The starting design is a nanobody that sits against a mostly helical face of its target, a RelE/ParE family toxin from a type II toxin-antitoxin system of Desulfovibrionales.

Target sequence: MAGDDAAWAVGFTRRAEEDLRGIFAFLSENDGPDIAEAILEKFVRARDSLKELPDRGRIPPELQRVNILSYREIQVAPYRVIYQVNKAAREVYIHVVADGRRNFTELLRERLLMPPVSG

Starting nanobody: QVQLVESGGGLVQAGGSLRLSCAASGSIGSWSVMGWYRQAPGKQRELVATIDSDGITSYADSVKGRFTISRDNAKNTVYLQMNSLKPEDTAVYYCRHYVLSSRGLSGYWGQGTQVTVSS

Predicted starting complex, target first:
């Protein structure tokens, strides 16, 4: 009998991985290792929360205004974490991690809504 | 899962040196941050030093110039060279390892190794 593994898998897209690396590098340089490590721990906890409560986030207002309802967000202050839930696969994918003071209308358009540019 | 094994702790007189090791086994992600924390009796755990998979290091102010963190990627091992030790360096030293993989960001702790610096 296989175990009843109903836990959600939570992953990062390639671009979201780059977001995390950049945040850690920036904080290490500008705020020191204590702050940089603390933010990594908060992201670990945020990941764990999405494994149990994938629907806990709100719809980003910037996307809701244009009737795009397929993304959700949680906050790891001062960062916003933008993700999608695939219920059929029981997967959560984190697409964007960025400082909440940025212009998210443009950021989310570029990261989530623009088609790939061919070569 | 990643398992961490610390070694190299012990009793040393003030002014002396110790070298701590933290060997990591198991799956390594595309990016990681390895580091040392310490906790003295009655105090909060504090970060000592970090090194990421690109070799970028950071140090707490209290250890700069005396401690050096380094990494042997072939052995997946991080080292903390501790010179000019002081009684206030007495603590349990813990290895911490953040790993970014296809399953997201995960953090692992070692069990700790005692460092005692006598006057």
């Amino acid at each position: 009998m296989a175990g009843d593994d109903a836990a959600w898998a939570v992953g990062f897209t390639r671009r979201a991985e780059e977001d995390l690396r950049g945040i850690f590098a920036f904080l290490s340089e500008n705020d020191g290792p204590d702050i940089a490590e603390a933010i990594l721990e908060k992201f670990v906890r945020a990941r764990d929360s999405l494994k149990e409560l994938p629907d806990r986030g709100r719809i980003p207002p910037e996307l809701q205004r244009v009737n795009i309802l397929s993304y959700r967000e949680i906050q790891v202050a001062p960062y916003r974490v933008i993700y999608q839930v695939n219920k059929a696969a029981r997967e959560v994918y984190i697409h964007v991690v960025a400082d909440g003071r940025r212009n998210f209308t443009e950021l989310l358009r570029e990261r989530l809504l623009m088609p790939p540019v061919s070569g | 899962q990643v398992q961490l094994v610390e070694s190299g702790g012990g009793l040393v007189q003030a002014g002396g040196s110790l070298r701590l090791s933290c060997a990591a086994s198991g799956s390594i992600g595309s990016w990681s941050v390895m580091g040392w924390y310490r906790q003295a009796p009655g105090k909060q755990r504090e970060l000592v030093a970090t090194i990421d998979s690109d070799g970028i290091t950071s140090y707490a102010d209290s250890v700069k110039g005396r401690f050096t963190i380094s990494r042997d990627n072939a052995k997946n091992t991080v080292y903390l060279q501790m010179n000019s030790l002081k009684p206030e360096d007495t603590a349990v030293y813990y290895c911490r390892h953040y790993v970014l993989s296809s399953r997201g960001l995960s953090g692992y702790w070692g069990q700790g190794t005692q460092v005692t610096v006598s006057s």

The structures and binding outcomes described here are computed predictions, not measurements. Residues are numbered sequentially along each chain, without an antibody numbering scheme.

The binder's W31 and V33, in CDR1, rest on target F24 and L40. In CDR3, Y98, L100 and L105 cover neighbouring surface that includes target L20, F43 and V44. Binder D54 and R96 form salt bridges with target R21 and E41 respectively, and framework residues Y37 and L47 also touch the toxin. Every change below is made in the binder, on the working design, meaning the best one so far.

What does V33→Y/S102→I do to the starting design? It is predicted to bind worse. Binder V33 lies against target F24 and L40, while S102 only grazes target V10 and G11. The new design cannot be placed with confidence, so its contacts are unknown. Tyrosine may be too bulky for the valine's space, but either change could be responsible.

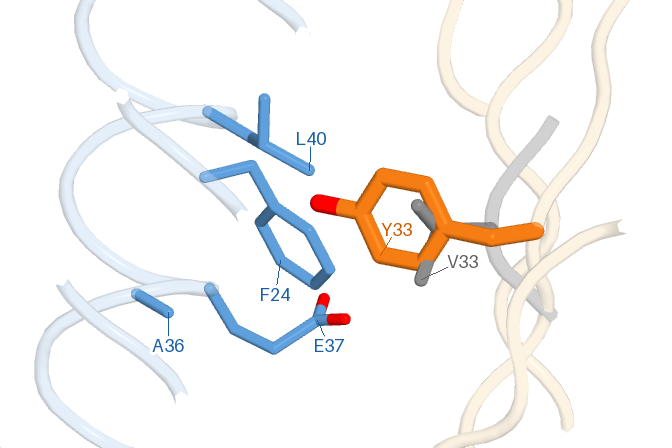
V33→Y beside target F24, A36, E37 and L40, with the old side chain in gray, the new one in orange and target residues in blue. Dashes in these pictures mark polar contacts in a single prediction; the description keeps to bonds found in a majority of the models.

How does S58→M, in CDR2, fare? This design is expected to be a weaker binder. The small serine rests on target P33, and with methionine no reliable pose emerges. A plausible reading is that the binder comes too close to the proline to accommodate a long side chain.

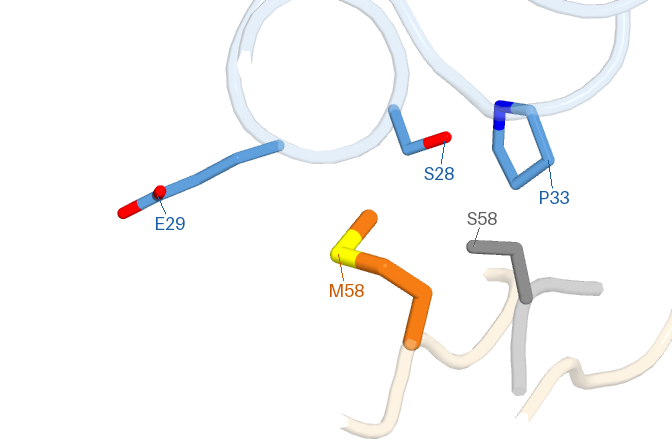
S58→M with target S28, E29 and P33.

What follows from W31→S/S101→T? Predicted binding is far worse. Binder W31 spreads its rings across target R21, F24 and L40, whereas S101 hardly reaches target E17. There is no dependable new pose to inspect. Serine cannot cover the surface that tryptophan does, which makes it the likelier cause, though this pair does not isolate it.

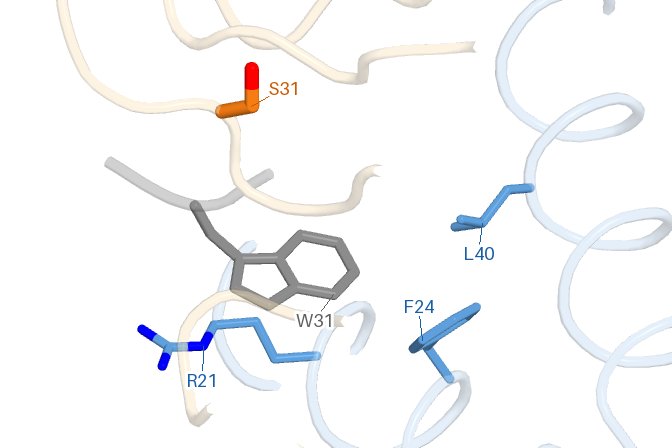
W31→S with target R21, F24 and L40.

How about three neighbouring changes in CDR3, G104→N/L105→I/S106→T? Together they are predicted to bind worse. Binder L105 nestles among target L40, F43 and V44, and its two neighbours touch the target only lightly. Isoleucine keeps the hydrophobic character but branches nearer the backbone, which might spoil the fit. With three changes and an uncertain placement, that remains a guess.

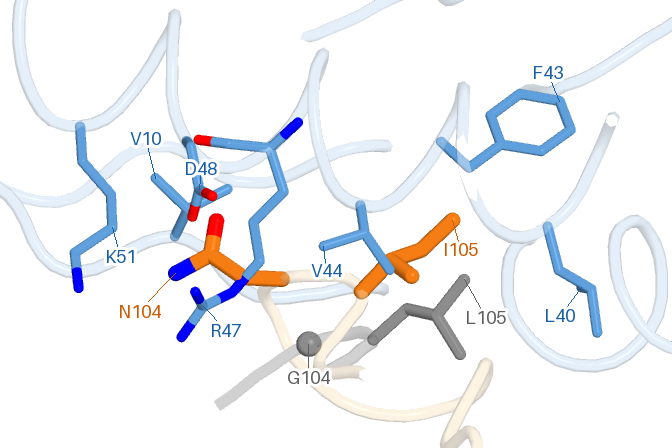
L105→I and G104→N with target residues including V10, L40, F43, V44 and R47.

What is the effect of Y59→R/Y98→R? A weaker binder is expected. Binder Y59 just brushes target P33, but Y98 lies across target E37, L40, E41 and V44 and hydrogen bonds to E41. Arginine might seem suited to those glutamates, yet the design finds no convincing pose. Perhaps a positive charge cannot replace a ring that serves both the polar and nonpolar parts of this patch, although position 59 may also contribute.

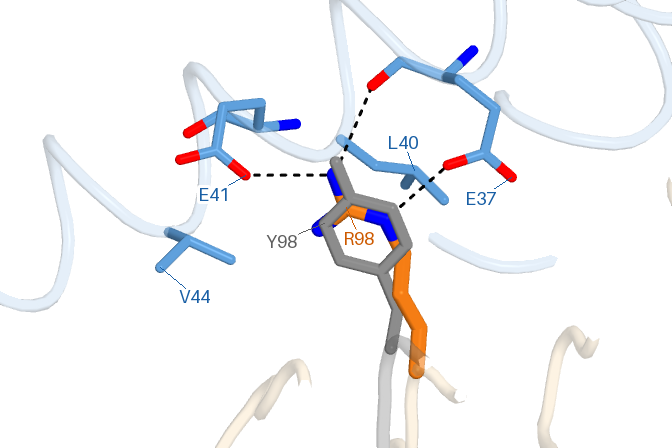
Y98→R with target E37, L40, E41 and V44.

What happens with S101→F alone? The design is predicted to bind far worse. Binder S101 makes only a glancing contact with target E17, and the new design has no trustworthy placement, so the contacts do not explain the size of the loss. The large ring may crowd the target or reshape CDR3.

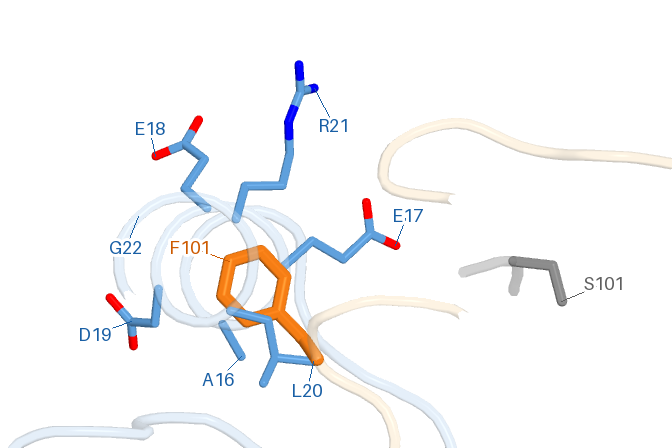
S101→F beside the target stretch from A16 to G22.

How does S58→A compare? It is predicted to bind better, and becomes the working design. Alanine rests on target P33 just as serine does. Removing the hydroxyl probably makes a better match for the nonpolar proline ring. Taken with the methionine result, this suggests that the position needs to stay small as well as nonpolar.

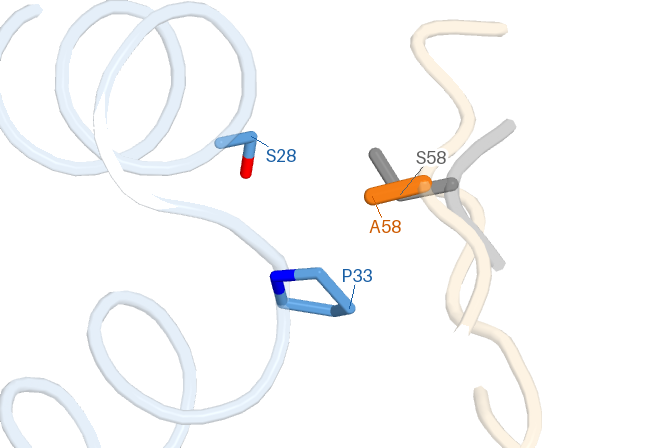
S58→A with target S28 and P33.

With A58 in place, what does R103→S/G104→Y do? It gives what is expected to be a much weaker binder, with no settled pose. In the working design, binder R103 makes a backbone hydrogen bond to target R47, and G104 bonds backbone to backbone with target V10. Such bonds depend on the path of the loop, which a tyrosine replacing flexible glycine could disturb. Losing the arginine may matter too.

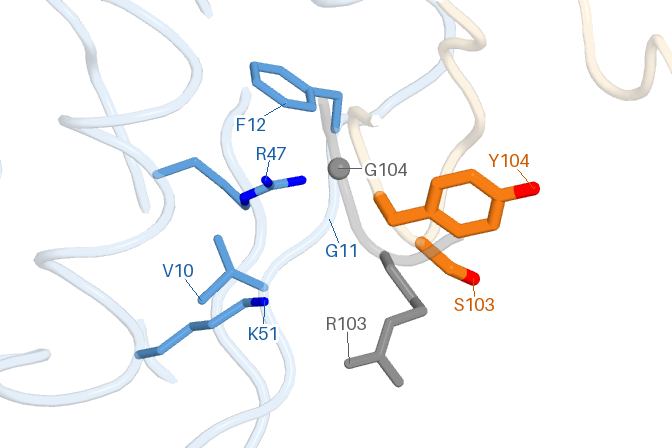
R103→S/G104→Y with target V10, G11, F12, R47 and K51.

What comes of G107→A, further along CDR3? This design is predicted to bind better, so A107 joins A58 in the working design. Both glycine and alanine merely skim target V44, and binder Y98 loses its packing against target E41, so the contacts do not account for the gain. Alanine may steady the loop by restricting its backbone.

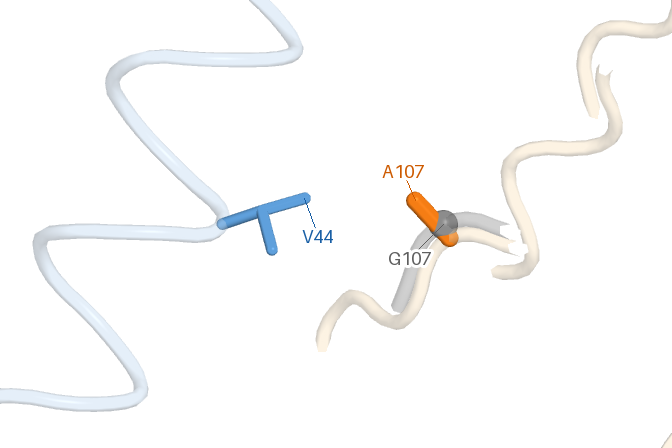
G107→A with target V44.

How does the working design respond to S30→Q, in CDR1? It is predicted to bind far worse. Binder S30 hydrogen bonds to target E17, which the longer glutamine scarcely touches. Next door, binder W31 loses a contact it has with target L20, although Y98 regains its packing on target E41. The lost hydrogen bond and a shift in CDR1 plausibly outweigh that gain.

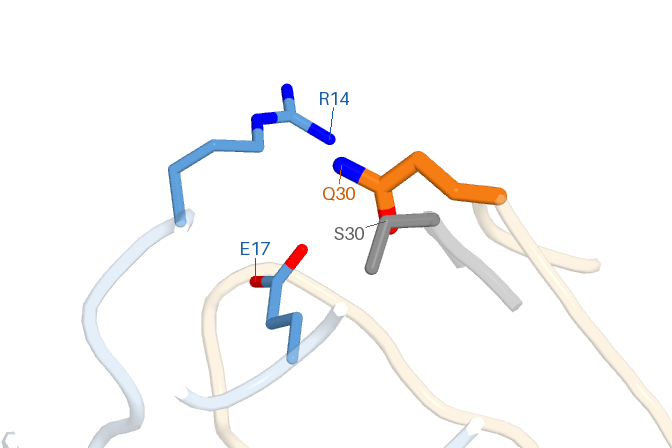
S30→Q with target R14 and E17.

What about S30→V/V33→I/I56→V? A much weaker binder is expected, and its position on the target is unresolved. Valine at 30 has no hydroxyl to offer target E17. Isoleucine at 33 adds bulk where the binder meets target F24 and L40, and valine at 56 shortens a side chain that rests on target A25. The three effects cannot be separated here.

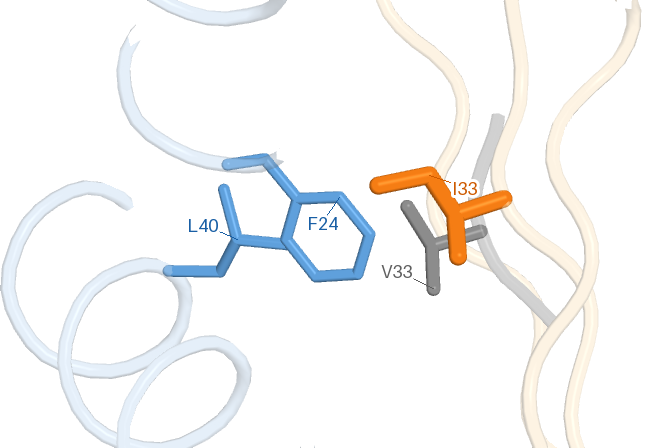
V33→I with target F24 and L40.

And S30→H? Predicted binding is about the same, and the working design keeps its serine. Histidine hydrogen bonds to and lies against both target R14 and E17, and binder L105 gains target F12. In exchange, binder W31 loses target L20, and G104 loses its backbone bond to target V10. Gains and losses appear to cancel. Across the residues tried at 30, keeping a hydrogen bond to target E17 seems to matter more than size.

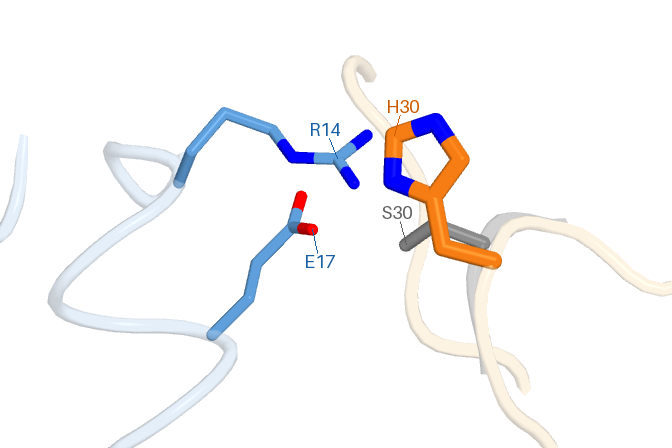
S30→H with target R14 and E17.

What does the pair I56→V/S101→T bring? It is expected to be a stronger binder, and both changes are carried forward. Binder I56 rests on target A25, while V56 only brushes target S28. Neither serine nor threonine at 101 holds a steady target contact here, so the contacts leave the gain unexplained. Both changes appear in earlier, weaker combinations, which suggests that the changes accompanying them there do the damage.

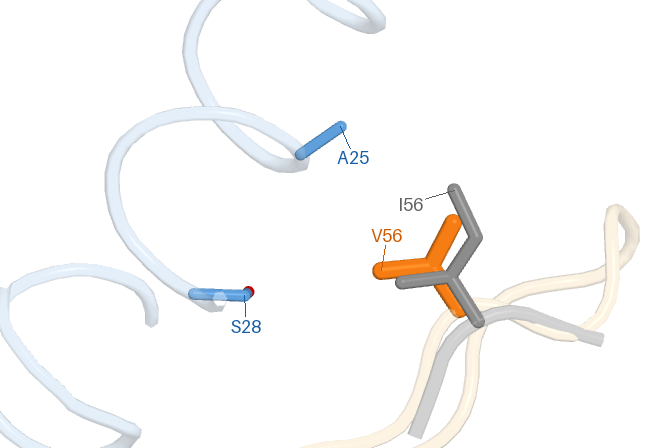
I56→V with target A25 and S28.

Where does D54→Y/T57→S/G104→S lead? The design is predicted to bind better, and all three changes enter the working design. Binder position 54 trades a salt bridge with target R21 for packing against it, a pairing that suits an aromatic ring and arginine's long, flat-ended side chain. Position 57 has no steady target contact before or after. S104 gives up the backbone bond to target V10 and only grazes target V10, G11 and R47.

Elsewhere, binder W31 gains target E17, L105 gains target F12, and R103 forms a salt bridge with target E91, while binder S106 loses a hydrogen bond to target R47. The benefit may come from this wider resettling, and no single change can be credited.

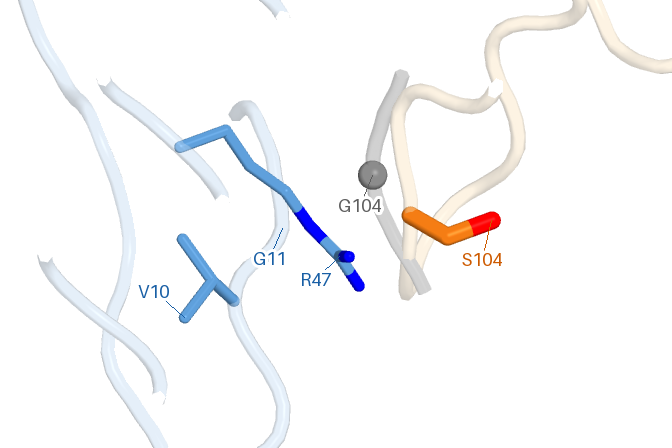
G104→S with target V10, G11 and R47.

How does W31→K/T50→V/S104→V turn out? It is predicted to bind far worse and cannot be reliably placed. Binder W31 now touches target E17, L20, R21, F24 and L40, whereas T50 and S104 make only faint contacts. Lysine would remove the broad ring and bring a positive charge near target R21 and a hydrophobic patch. It is the leading suspect, though the valines are not cleared.

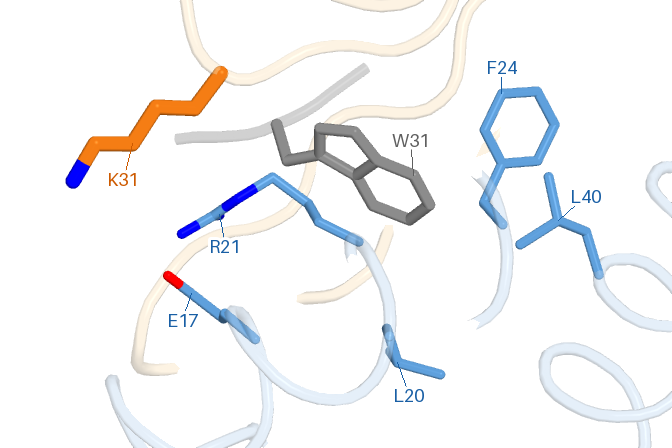
W31→K with target E17, L20, R21, F24 and L40.

What results from W31→H/V56→K? This design is expected to be a much weaker binder, with no clear pose. Histidine keeps a ring at 31, but a smaller and more polar one. Binder V56 rests on target A25 in the working design, and that small nonpolar partner offers little to a charged lysine. Either change could hurt.

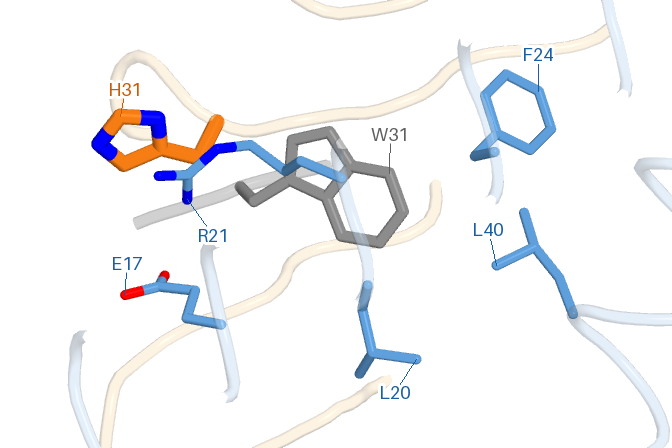
W31→H with target E17, L20, R21, F24 and L40.

What does W31→H do by itself? It is predicted to bind far worse, again without a dependable placement. Replacing the tryptophan is therefore enough for a large loss, even with binder V56 intact. Histidine presumably cannot span the hydrophobic surface of target L20, F24 and L40, a reading that also fits the serine and lysine designs.

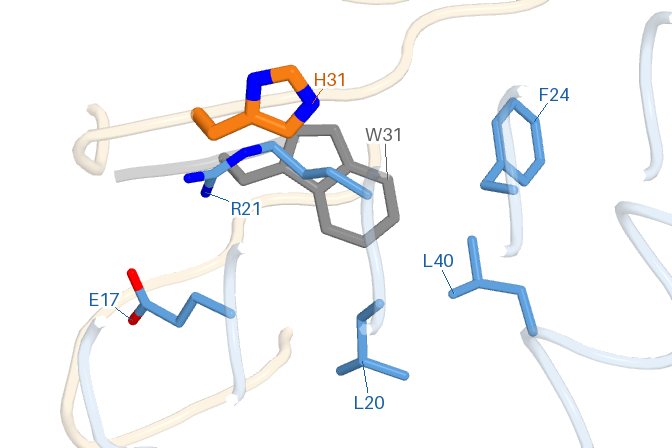
W31→H beside target E17, L20, R21, F24 and L40.

The best design overall carries D54→Y/I56→V/T57→S/S58→A/S101→T/G104→S/G107→A and is predicted to bind far better than the starting design.

Final nanobody: QVQLVESGGGLVQAGGSLRLSCAASGSIGSWSVMGWYRQAPGKQRELVATIDSYGVSAYADSVKGRFTISRDNAKNTVYLQMNSLKPEDTAVYYCRHYVLTSRSLSAYWGQGTQVTVSS

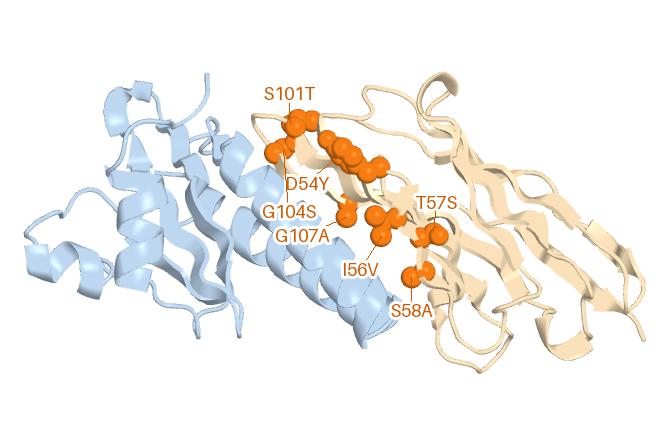
The whole final complex, with the target in pale blue, the binder in pale orange and side chains that differ from the start as orange spheres.

Against this target, the predictions favor broad hydrophobic cover of the helices. The clearest requirement is tryptophan at binder position 31, spanning target E17, L20, R21, F24 and L40, with compact V33 beside it. Binder Y98 covers target L40 and V44 while hydrogen bonding to target E37 and E41. Binder L100 and L105 extend the cover to target F12, with L105 also on target F43 and V44.

Polar partners surround this core: binder S30 with target E17, binder Y37 with target E37, binder R96 with target E41, and binder R103 with target R47 and E91. Position 30 appears to need its hydrogen bond, which serine or histidine can supply. Binder Y37, L47, R96 and L100 are never varied, so their importance is inferred from contacts alone.

At the edges, the predictions favor alanine at binder 58, against target P33, and alanine at 107, each supported by a single change. Binder Y54 on target R21, V56 on target A25, and binder S57, T101 and S104 are supported only in combinations. The predictions argue against a smaller, more polar residue at binder 31, glutamine at 30, methionine at 58 and phenylalanine at 101. More tentatively, since the evidence comes from combined changes, they discourage enlarging V33, putting arginine at 98, or going beyond the size of serine at 104.